User: The target is an AMP-binding protein from Paraburkholderia sediminicola.

Target sequence: RVALPFEPVTVSIEAQARVRPDAIAVCCEGESLTYAQLDAWSNRIAHRLVALGVQRDERVGVSLERSCALAAALLGVLKAGGAYVPLDPSYPAGRLSAMIADAGVQRVVLQEPDPVFDGCEPV

Starting minibinder sequence: SSYLMDKLKELVIEAGISEEELEKRIEKLKKLAEKDPEKAQKEVEKIVESSDLSEAGKILLNLFLYPVVNYYAEKAKKN

Predicted starting complex, target first:
């Protein structure tokens, strides 16, 4: 672990949700989430991943456009102990298939069903 | 806990911003947040949008920088 050159942010995102629930935690092109909203959404994703049996450092695909949903999903994967794999939905299906195979992705956080992910468990 | 923020820092660096550049941006944000929290929040957005990161990288940077700004803004209020 590399030590930070400044005092590490000692207040975690979860602690921010308790202390500043209404403060903005993420903003993306006119949409935003407060810490309370981000914490709740990412926790739901994390709990689902845990219920599905995600393993520590298991690669979990995230196929969402840039959005607050993407932020919640990335954080949810981290909270579950997984290692996220970005699967940009704008990529051609052949490229996504190759990325899935190369990384060994078994589970994907999706916005909408897509045949390219038929071999993965949807989250 | 600090584990999540440490992990976010690692992912931001892996996404393509050097540790040195990230430290520079954090120091600028610290100073700005102490004087003008609203400007600091807008500066986060400028840093994210001007970065040469992927869309996922920009979200990671956004997630990392907002708590930093909020922390220093609150610390300054207590002084």
């Amino acid at each position: 672990r590399v030590a930070l050159p400044f005092e590490p942010v000692t207040v975690s995102i979860e602690a921010q949700a308790r202390v500043r629930p209404d403060a903005i935690a993420v903003c993306c092109e006119g949409e935003s989430l407060t810490y309370a909203q981000l914490d709740a959404w990412s926790n739901r994703i994390a709990h689902r991943l845990v219920a599905l049996g995600v393993q520590r450092d298991e690669r979990v695909g995230v196929s969402l456009e840039r959005s607050c949903a993407l932020a919640a999903a990335l954080l949810g994967v981290l909270k579950a102990g997984g290692a996220y794999v970005p699967l940009d939905p704008s990529y051609p299906a052949g490229r996504l298939s190759a990325m899935i195979a190369d990384a060994g992705v078994q589970r994907v956080v999706l916005q909408e069903p897509d045949p390219v992910f038929d071999g993965c468990e949807p989250v | 806990s600090s584990y999540l923020m440490d992990k976010l820092k690692e992912l931001v660096i892996e996404a393509g911003i050097s540790e040195e550049e990230l430290e520079k941006r954090i120091e600028k944000l610290k100073k700005l947040a102490e004087k003008d929290p609203e400007k600091a929040q807008k500066e986060v957005e400028k840093i994210v949008e001007s970065s040469d990161l992927s869309e996922a990288g920009k979200i990671l940077l956004n997630l990392f920088l907002y708590p930093v700004v909020n922390y220093y803004a609150e610390k300054a209020k207590k002084n």

Expert: All structures and outcomes here are computed predictions, untested by experiment.

User: With the starting binder as the parent, does Glu49→Gln/Ile59→Tyr bring about stronger binding?

Expert: No, predicted binding weakens greatly. In the parent, Ile59 on helix 4 nestles among target Cys28, Arg66, Leu70, Ala71 and Leu74, while binder Glu49 forms a salt bridge with target Arg66. The variant has no reliable placement. Tyrosine may be too bulky and glutamine lacks the charge, but their effects cannot be separated.

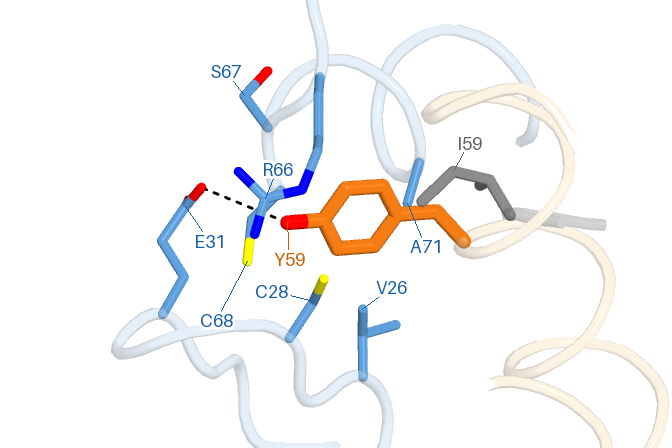
Ile59→Tyr near target Cys28, Arg66 and Ala71, with the old side chain gray, the new one orange and target residues blue. Each close-up shows one of several predicted models, with close polar atoms joined by dashes; a bond that most other predictions lack is treated as absent in the text.

User: Would you expect Leu11→Lys to destabilise the complex?

Expert: No, predicted stability stays about the same, and the parent is kept. On binder helix 1, Leu11 touches target Leu78, whereas lysine meets target Tyr84. That contact may offset the lost one.

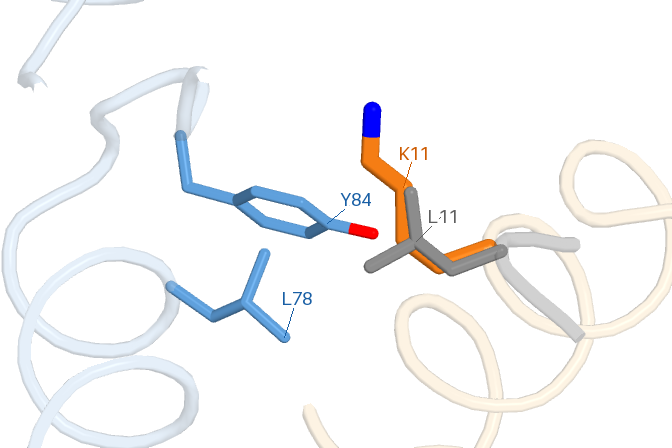
Leu11→Lys beside target Leu78 and Tyr84.

User: Is Leu63→Ala/Tyr66→His predicted to bind more strongly?

Expert: No, it is predicted to bind far more weakly. On binder helix 4, Leu63 rests against target Val26 and Ala71, and Tyr66 lies along target Ile24 through Cys27. The variant finds no dependable binding mode. Both swaps shrink the nonpolar surface, so either could be responsible.

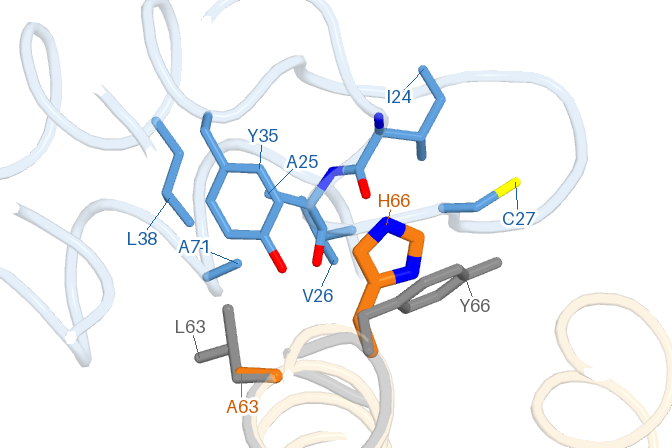
Leu63→Ala/Tyr66→His laid onto the parent's pose, near target Ile24 through Cys27 and Ala71.

User: Does Glu45→Asp/Leu63→Glu lose or gain affinity?

Expert: It loses a great deal of predicted affinity. Binder Glu45, on helix 3, touches target Cys27 in the parent, and binder Leu63 occupies a nonpolar patch. Burying a carboxylate there is plausibly costly, though the variant's placement is uncertain and the shorter aspartate may contribute.

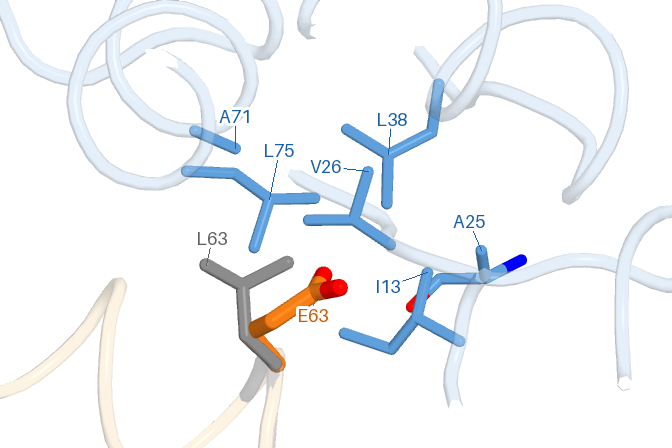
Leu63→Glu laid onto the parent's pose, among target Val26, Leu38 and Ala71.

User: What consequence does Ile26→Met/Glu49→Tyr have for binding?

Expert: Predicted binding becomes weaker. Methionine on binder helix 2 keeps isoleucine's contact with target Phe6, but tyrosine gives up the salt bridge to target Arg66 and finds no lasting partner. The binder shifts, its Met5 leaving target Val9 and Ile13 as its Ala56 reaches target Leu74 and Pro86. The missing charge pair is one possible cause.

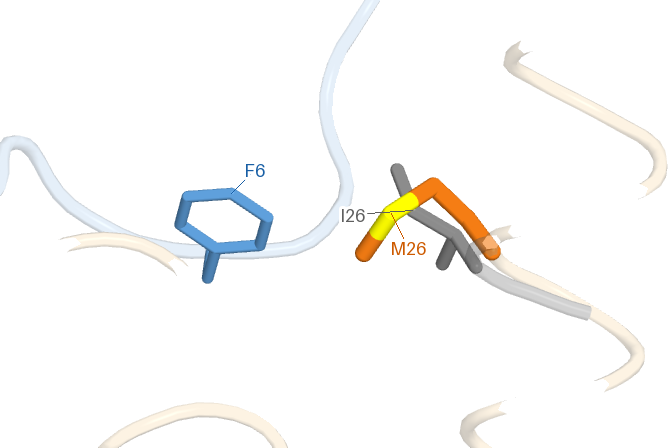
Ile26→Met beside target Phe6, with the old binder laid onto the new pose.

User: What does Lys7→Leu/Ile59→Ala do to the strength of the complex?

Expert: It is predicted to weaken it sharply. The parent's Lys7, on helix 1, only grazes target Leu78, whereas its Ile59 fills the patch around target Leu70, Ala71 and Leu74. Alanine probably leaves a gap, although the swaps are not isolated and the new contacts cannot be trusted.

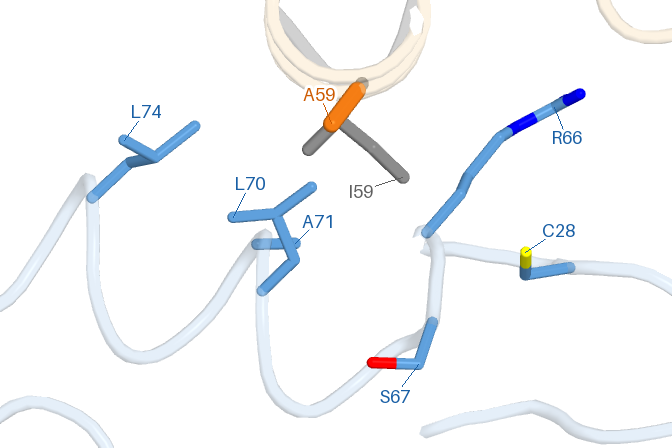
Ile59→Ala among target Cys28, Leu70, Ala71 and Leu74.

User: Does Leu4→Phe/Glu74→Arg bind more strongly than the parent?

Expert: No, modelled binding weakens. Binder Leu4, on helix 1, fits among target Glu14, Leu75, Leu78 and Lys79, and binder Glu74, on helix 4, pairs with target Arg20. No convincing arrangement emerges for the variant. The ring may crowd the first site, and arginine may be repelled at the second.

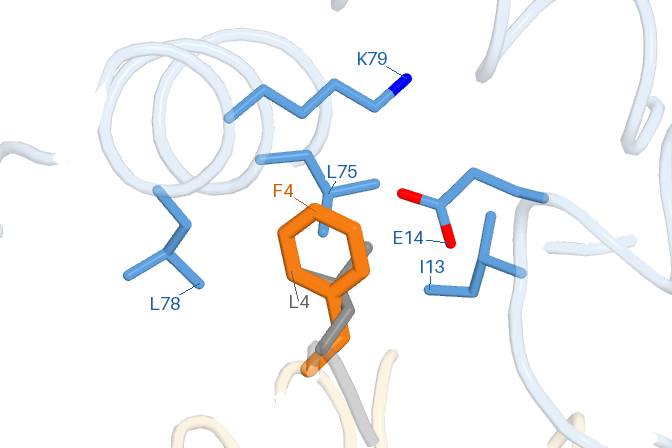
Leu4→Phe among target Glu14, Leu75, Leu78 and Lys79.

User: Would you expect Asn70→His to destabilise the complex?

Expert: No, the complex is predicted to be stabilised, and this variant becomes the parent. On binder helix 4, Asn70 hydrogen-bonds to target Tyr35. Histidine instead lies against target Arg20, Ala23 and Tyr35 and hydrogen-bonds to the backbone of target Ile24. The gain belongs to this swap, probably because the ring adds contact surface while still offering a polar group.

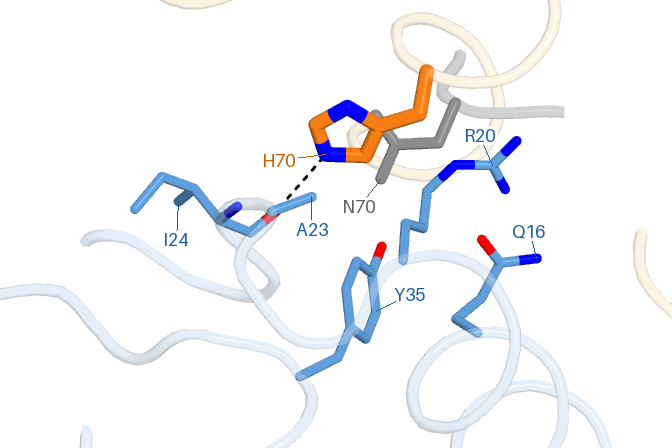
Asn70→His near target Arg20, Ala23, Ile24 and Tyr35.

User: Is Glu55→Trp/Asn62→Trp predicted to bind more strongly?

Expert: No, it appears far weaker in the prediction. On the parent's helix 4, Glu55 leans on target Arg66, while Asn62 touches target Val26 and hydrogen-bonds to the backbone of target Cys27. The variant cannot be placed with confidence. The large rings may not fit, and tryptophan is unlikely to reproduce that backbone bond.

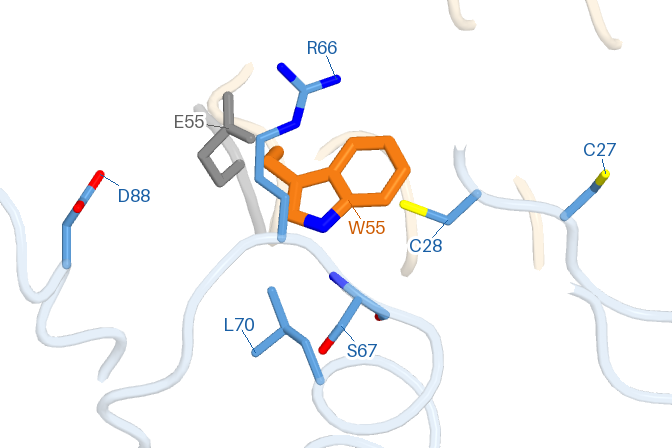
Glu55→Trp near target Cys28, Arg66 and Leu70.

User: Does Ile59→Thr lose or gain affinity?

Expert: Neither, as predicted affinity is about level, and the parent stays. Threonine keeps the contacts with target Leu70, Ala71 and Leu74 but loses target Arg66. It branches near the backbone as isoleucine does, so shape may matter here more than a wholly nonpolar side chain.

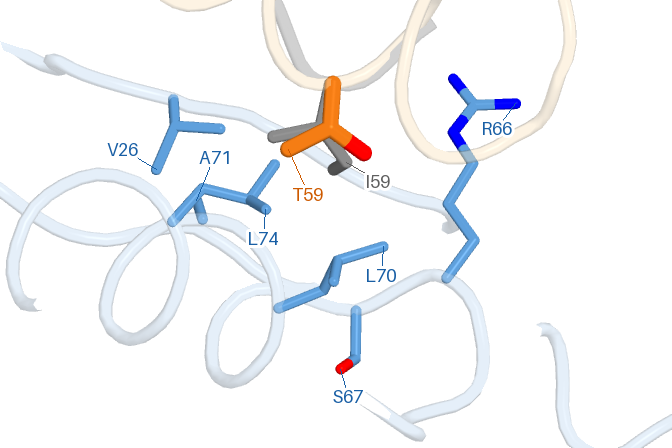
Ile59→Thr among target Arg66, Leu70, Ala71 and Leu74.

User: What consequence does Pro37→Glu/Tyr66→Phe have for binding?

Expert: Predicted binding becomes stronger, and both swaps carry forward. On binder helix 3, Pro37 has no stable partner, whereas glutamate forms a salt bridge with target Arg20. Phenylalanine still covers target Ala25, Val26 and Cys27, although its contact with target Ile24 goes, as does binder His70's bond there. The new charge pair is a plausible benefit, but neither swap is tested alone.

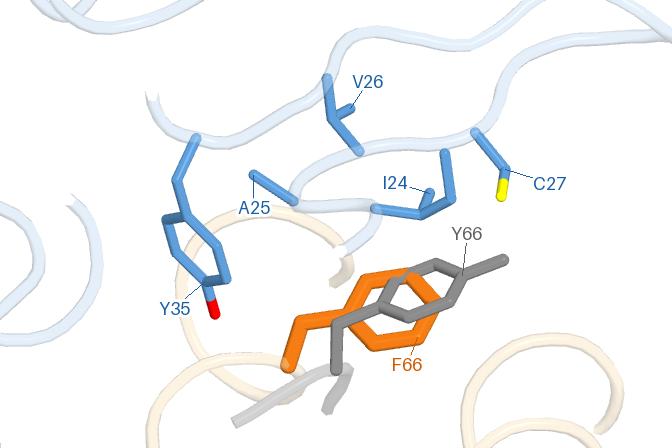
Tyr66→Phe beside target Ile24 through Cys27 and Tyr35.

User: What does Ser2→Lys/Phe66→Val do to the strength of the complex?

Expert: It weakens the modelled complex greatly. The parent's Ser2, on helix 1, touches target Val9, and its Phe66 spans the target strand from Ala25 to Cys27. Valine may be too short to cover that strand, though the variant's position is unresolved and lysine could also hurt.

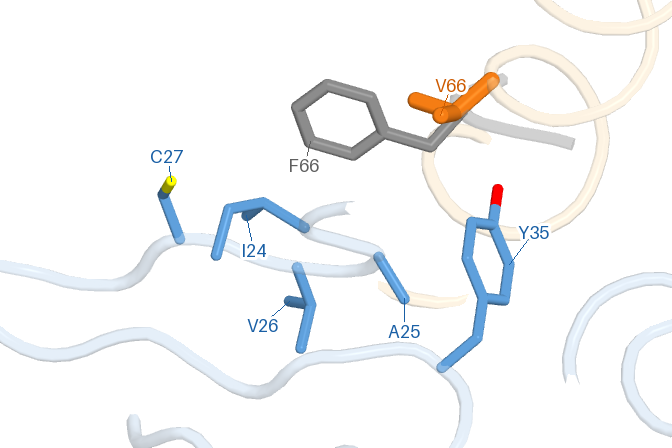
Phe66→Val beside target Ala25, Val26 and Cys27.

User: Does Glu45→Val/Pro67→Gln bring about stronger binding?

Expert: No, computed binding weakens severely. Valine retains the contact with target Cys27. On binder helix 4, Pro67 sits against target Ile13 and Tyr35; glutamine hydrogen-bonds to that tyrosine but loses the isoleucine. The binder shifts, and its Leu4 leaves target Glu14, Leu78 and Lys79. A new hydrogen bond apparently cannot repay the disturbed fit.

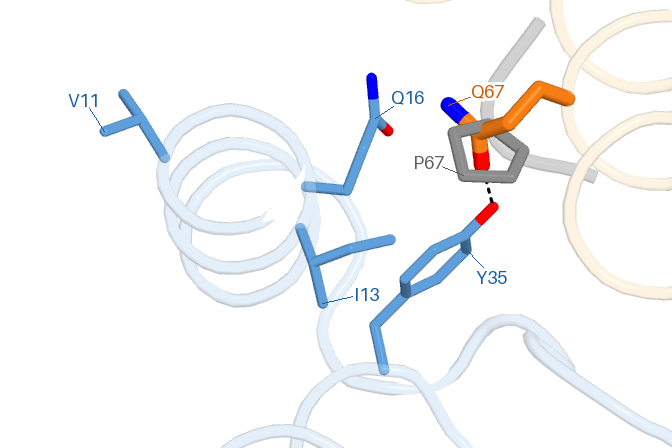
Pro67→Gln near target Ile13, Gln16 and Tyr35.

User: Would you expect Leu11→Lys to destabilise the complex in the current parent?

Expert: Yes, it is predicted to be destabilised. Binder Leu11 now touches both target Leu78 and Tyr84, and lysine keeps only the latter. Binder Lys7 also leaves target Leu78, and binder Tyr71 loses its hydrogen bond to target Thr10. What is an exchange of contacts in the starting design is a loss here, which may explain the different outcome.

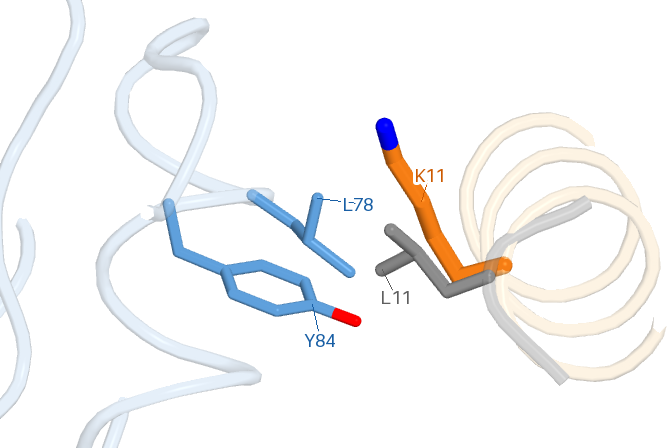
Leu11→Lys next to target Leu78 and Tyr84.

User: Is Leu8→Ile/Glu45→Ile predicted to bind more strongly?

Expert: No, predicted binding is comparable, so the parent remains. On binder helix 1, Leu8 rests on target Leu78, while isoleucine only brushes target Ile13, Leu75 and Leu78. Binder Ile45 likewise just skims target Cys27. The contacts do not explain why this looser fit costs so little.

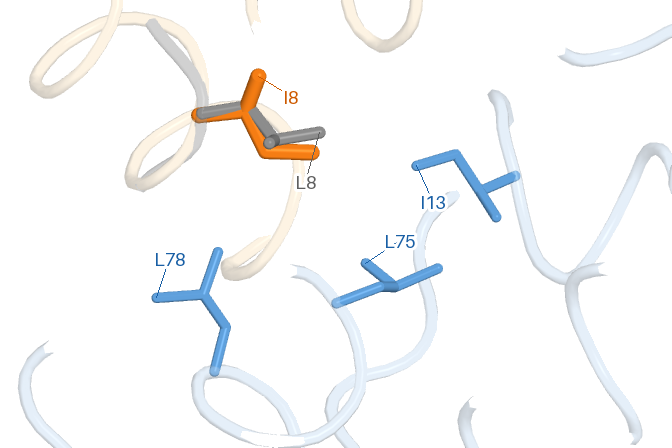
Leu8→Ile near target Ile13, Leu75 and Leu78.

User: Does Glu74→Lys/Lys75→Arg lose or gain affinity?

Expert: It loses predicted affinity heavily. Binder Glu74 makes a salt bridge with target Arg20 and a hydrogen bond with target Gln16; lysine loses both and merely touches target Val19. Binder position 75 has no consistent contact before or after. Charge reversal is the likelier cause, in keeping with the variant containing Glu74→Arg.

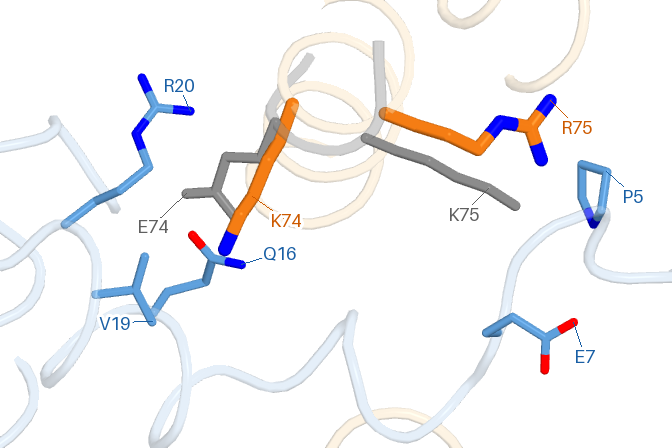
Glu74→Lys/Lys75→Arg near target Glu7, Gln16, Val19 and Arg20.

User: What consequence does Gln41→Glu/Glu45→Leu have for binding?

Expert: Predicted binding becomes stronger, making this the parent. On binder helix 3, Gln41 has no regular partner, while glutamate just reaches target Arg20, and leucine keeps position 45 against target Cys27. Binder Asn62 gains a hydrogen bond to the backbone of target Ala25, although contacts with target Val26 fall away. Charge attraction, a more nonpolar contact or the added bond could each help.

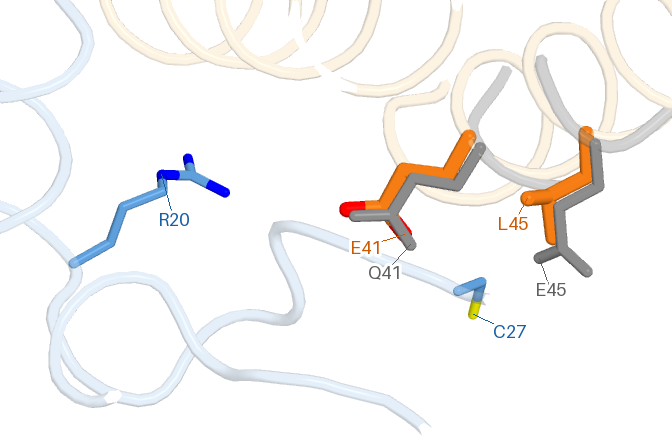
Gln41→Glu/Glu45→Leu with target Arg20 and Cys27.

User: What does Lys9→Arg/Leu65→Phe do to the strength of the complex?

Expert: Nothing notable is predicted, and neither swap is kept. On binder helix 1, Lys9 grazes target Pro8, while arginine lies against target Phe6. Binder position 65 stays out of sustained contact either way, and binder Ile59 loses target Cys28. Both swapped positions seem peripheral.

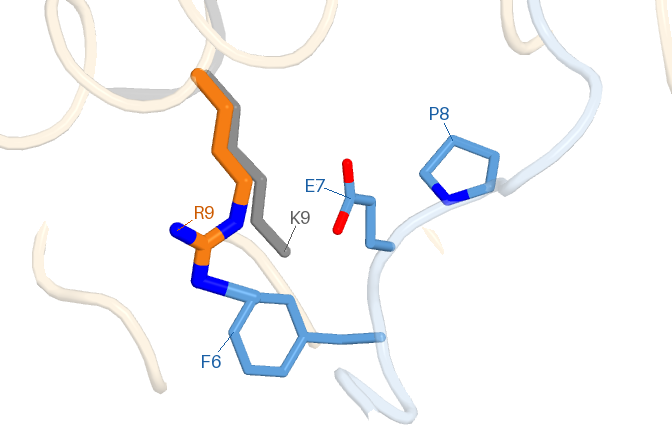
Lys9→Arg near target Phe6, Glu7 and Pro8.

User: Which design is best overall?

Expert: It carries Pro37→Glu/Gln41→Glu/Glu45→Leu/Tyr66→Phe/Asn70→His and is predicted to bind far better than the start, with a confidently modelled interface.

Its sequence: SSYLMDKLKELVIEAGISEEELEKRIEKLKKLAEKDEEKAEKEVLKIVESSDLSEAGKILLNLFLFPVVHYYAEKAKKN

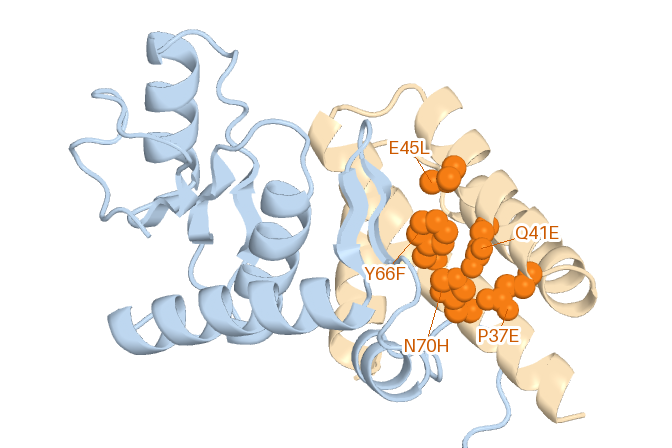
The whole final complex, with the target pale blue, the binder pale orange and side chains that differ from the start as orange spheres.

User: What does this target want from a binder?

Expert: The predictions favor a closely fitted, largely nonpolar face on binder helix 4: branched isoleucine or threonine at 59, leucine at 63, a six-membered aromatic ring at 66 and compact proline at 67. On helix 1, they favor leucines at 4 and 11 around target Leu78.

Around that core, they favor binder Asn62 bonding to the target backbone, His70 against target Tyr35 and Leu45 beside target Cys27. Glutamates suit binder positions 37, 41 and 74 near target Arg20, and 49 near target Arg66.

They disfavor positive charge at binder position 74, negative charge at 63, much smaller side chains at 59, 63 or 66, and bulky rings at 4, 55, 59 or 62. Most of these preferences are inferred from paired swaps; only the gain from His70 is isolated.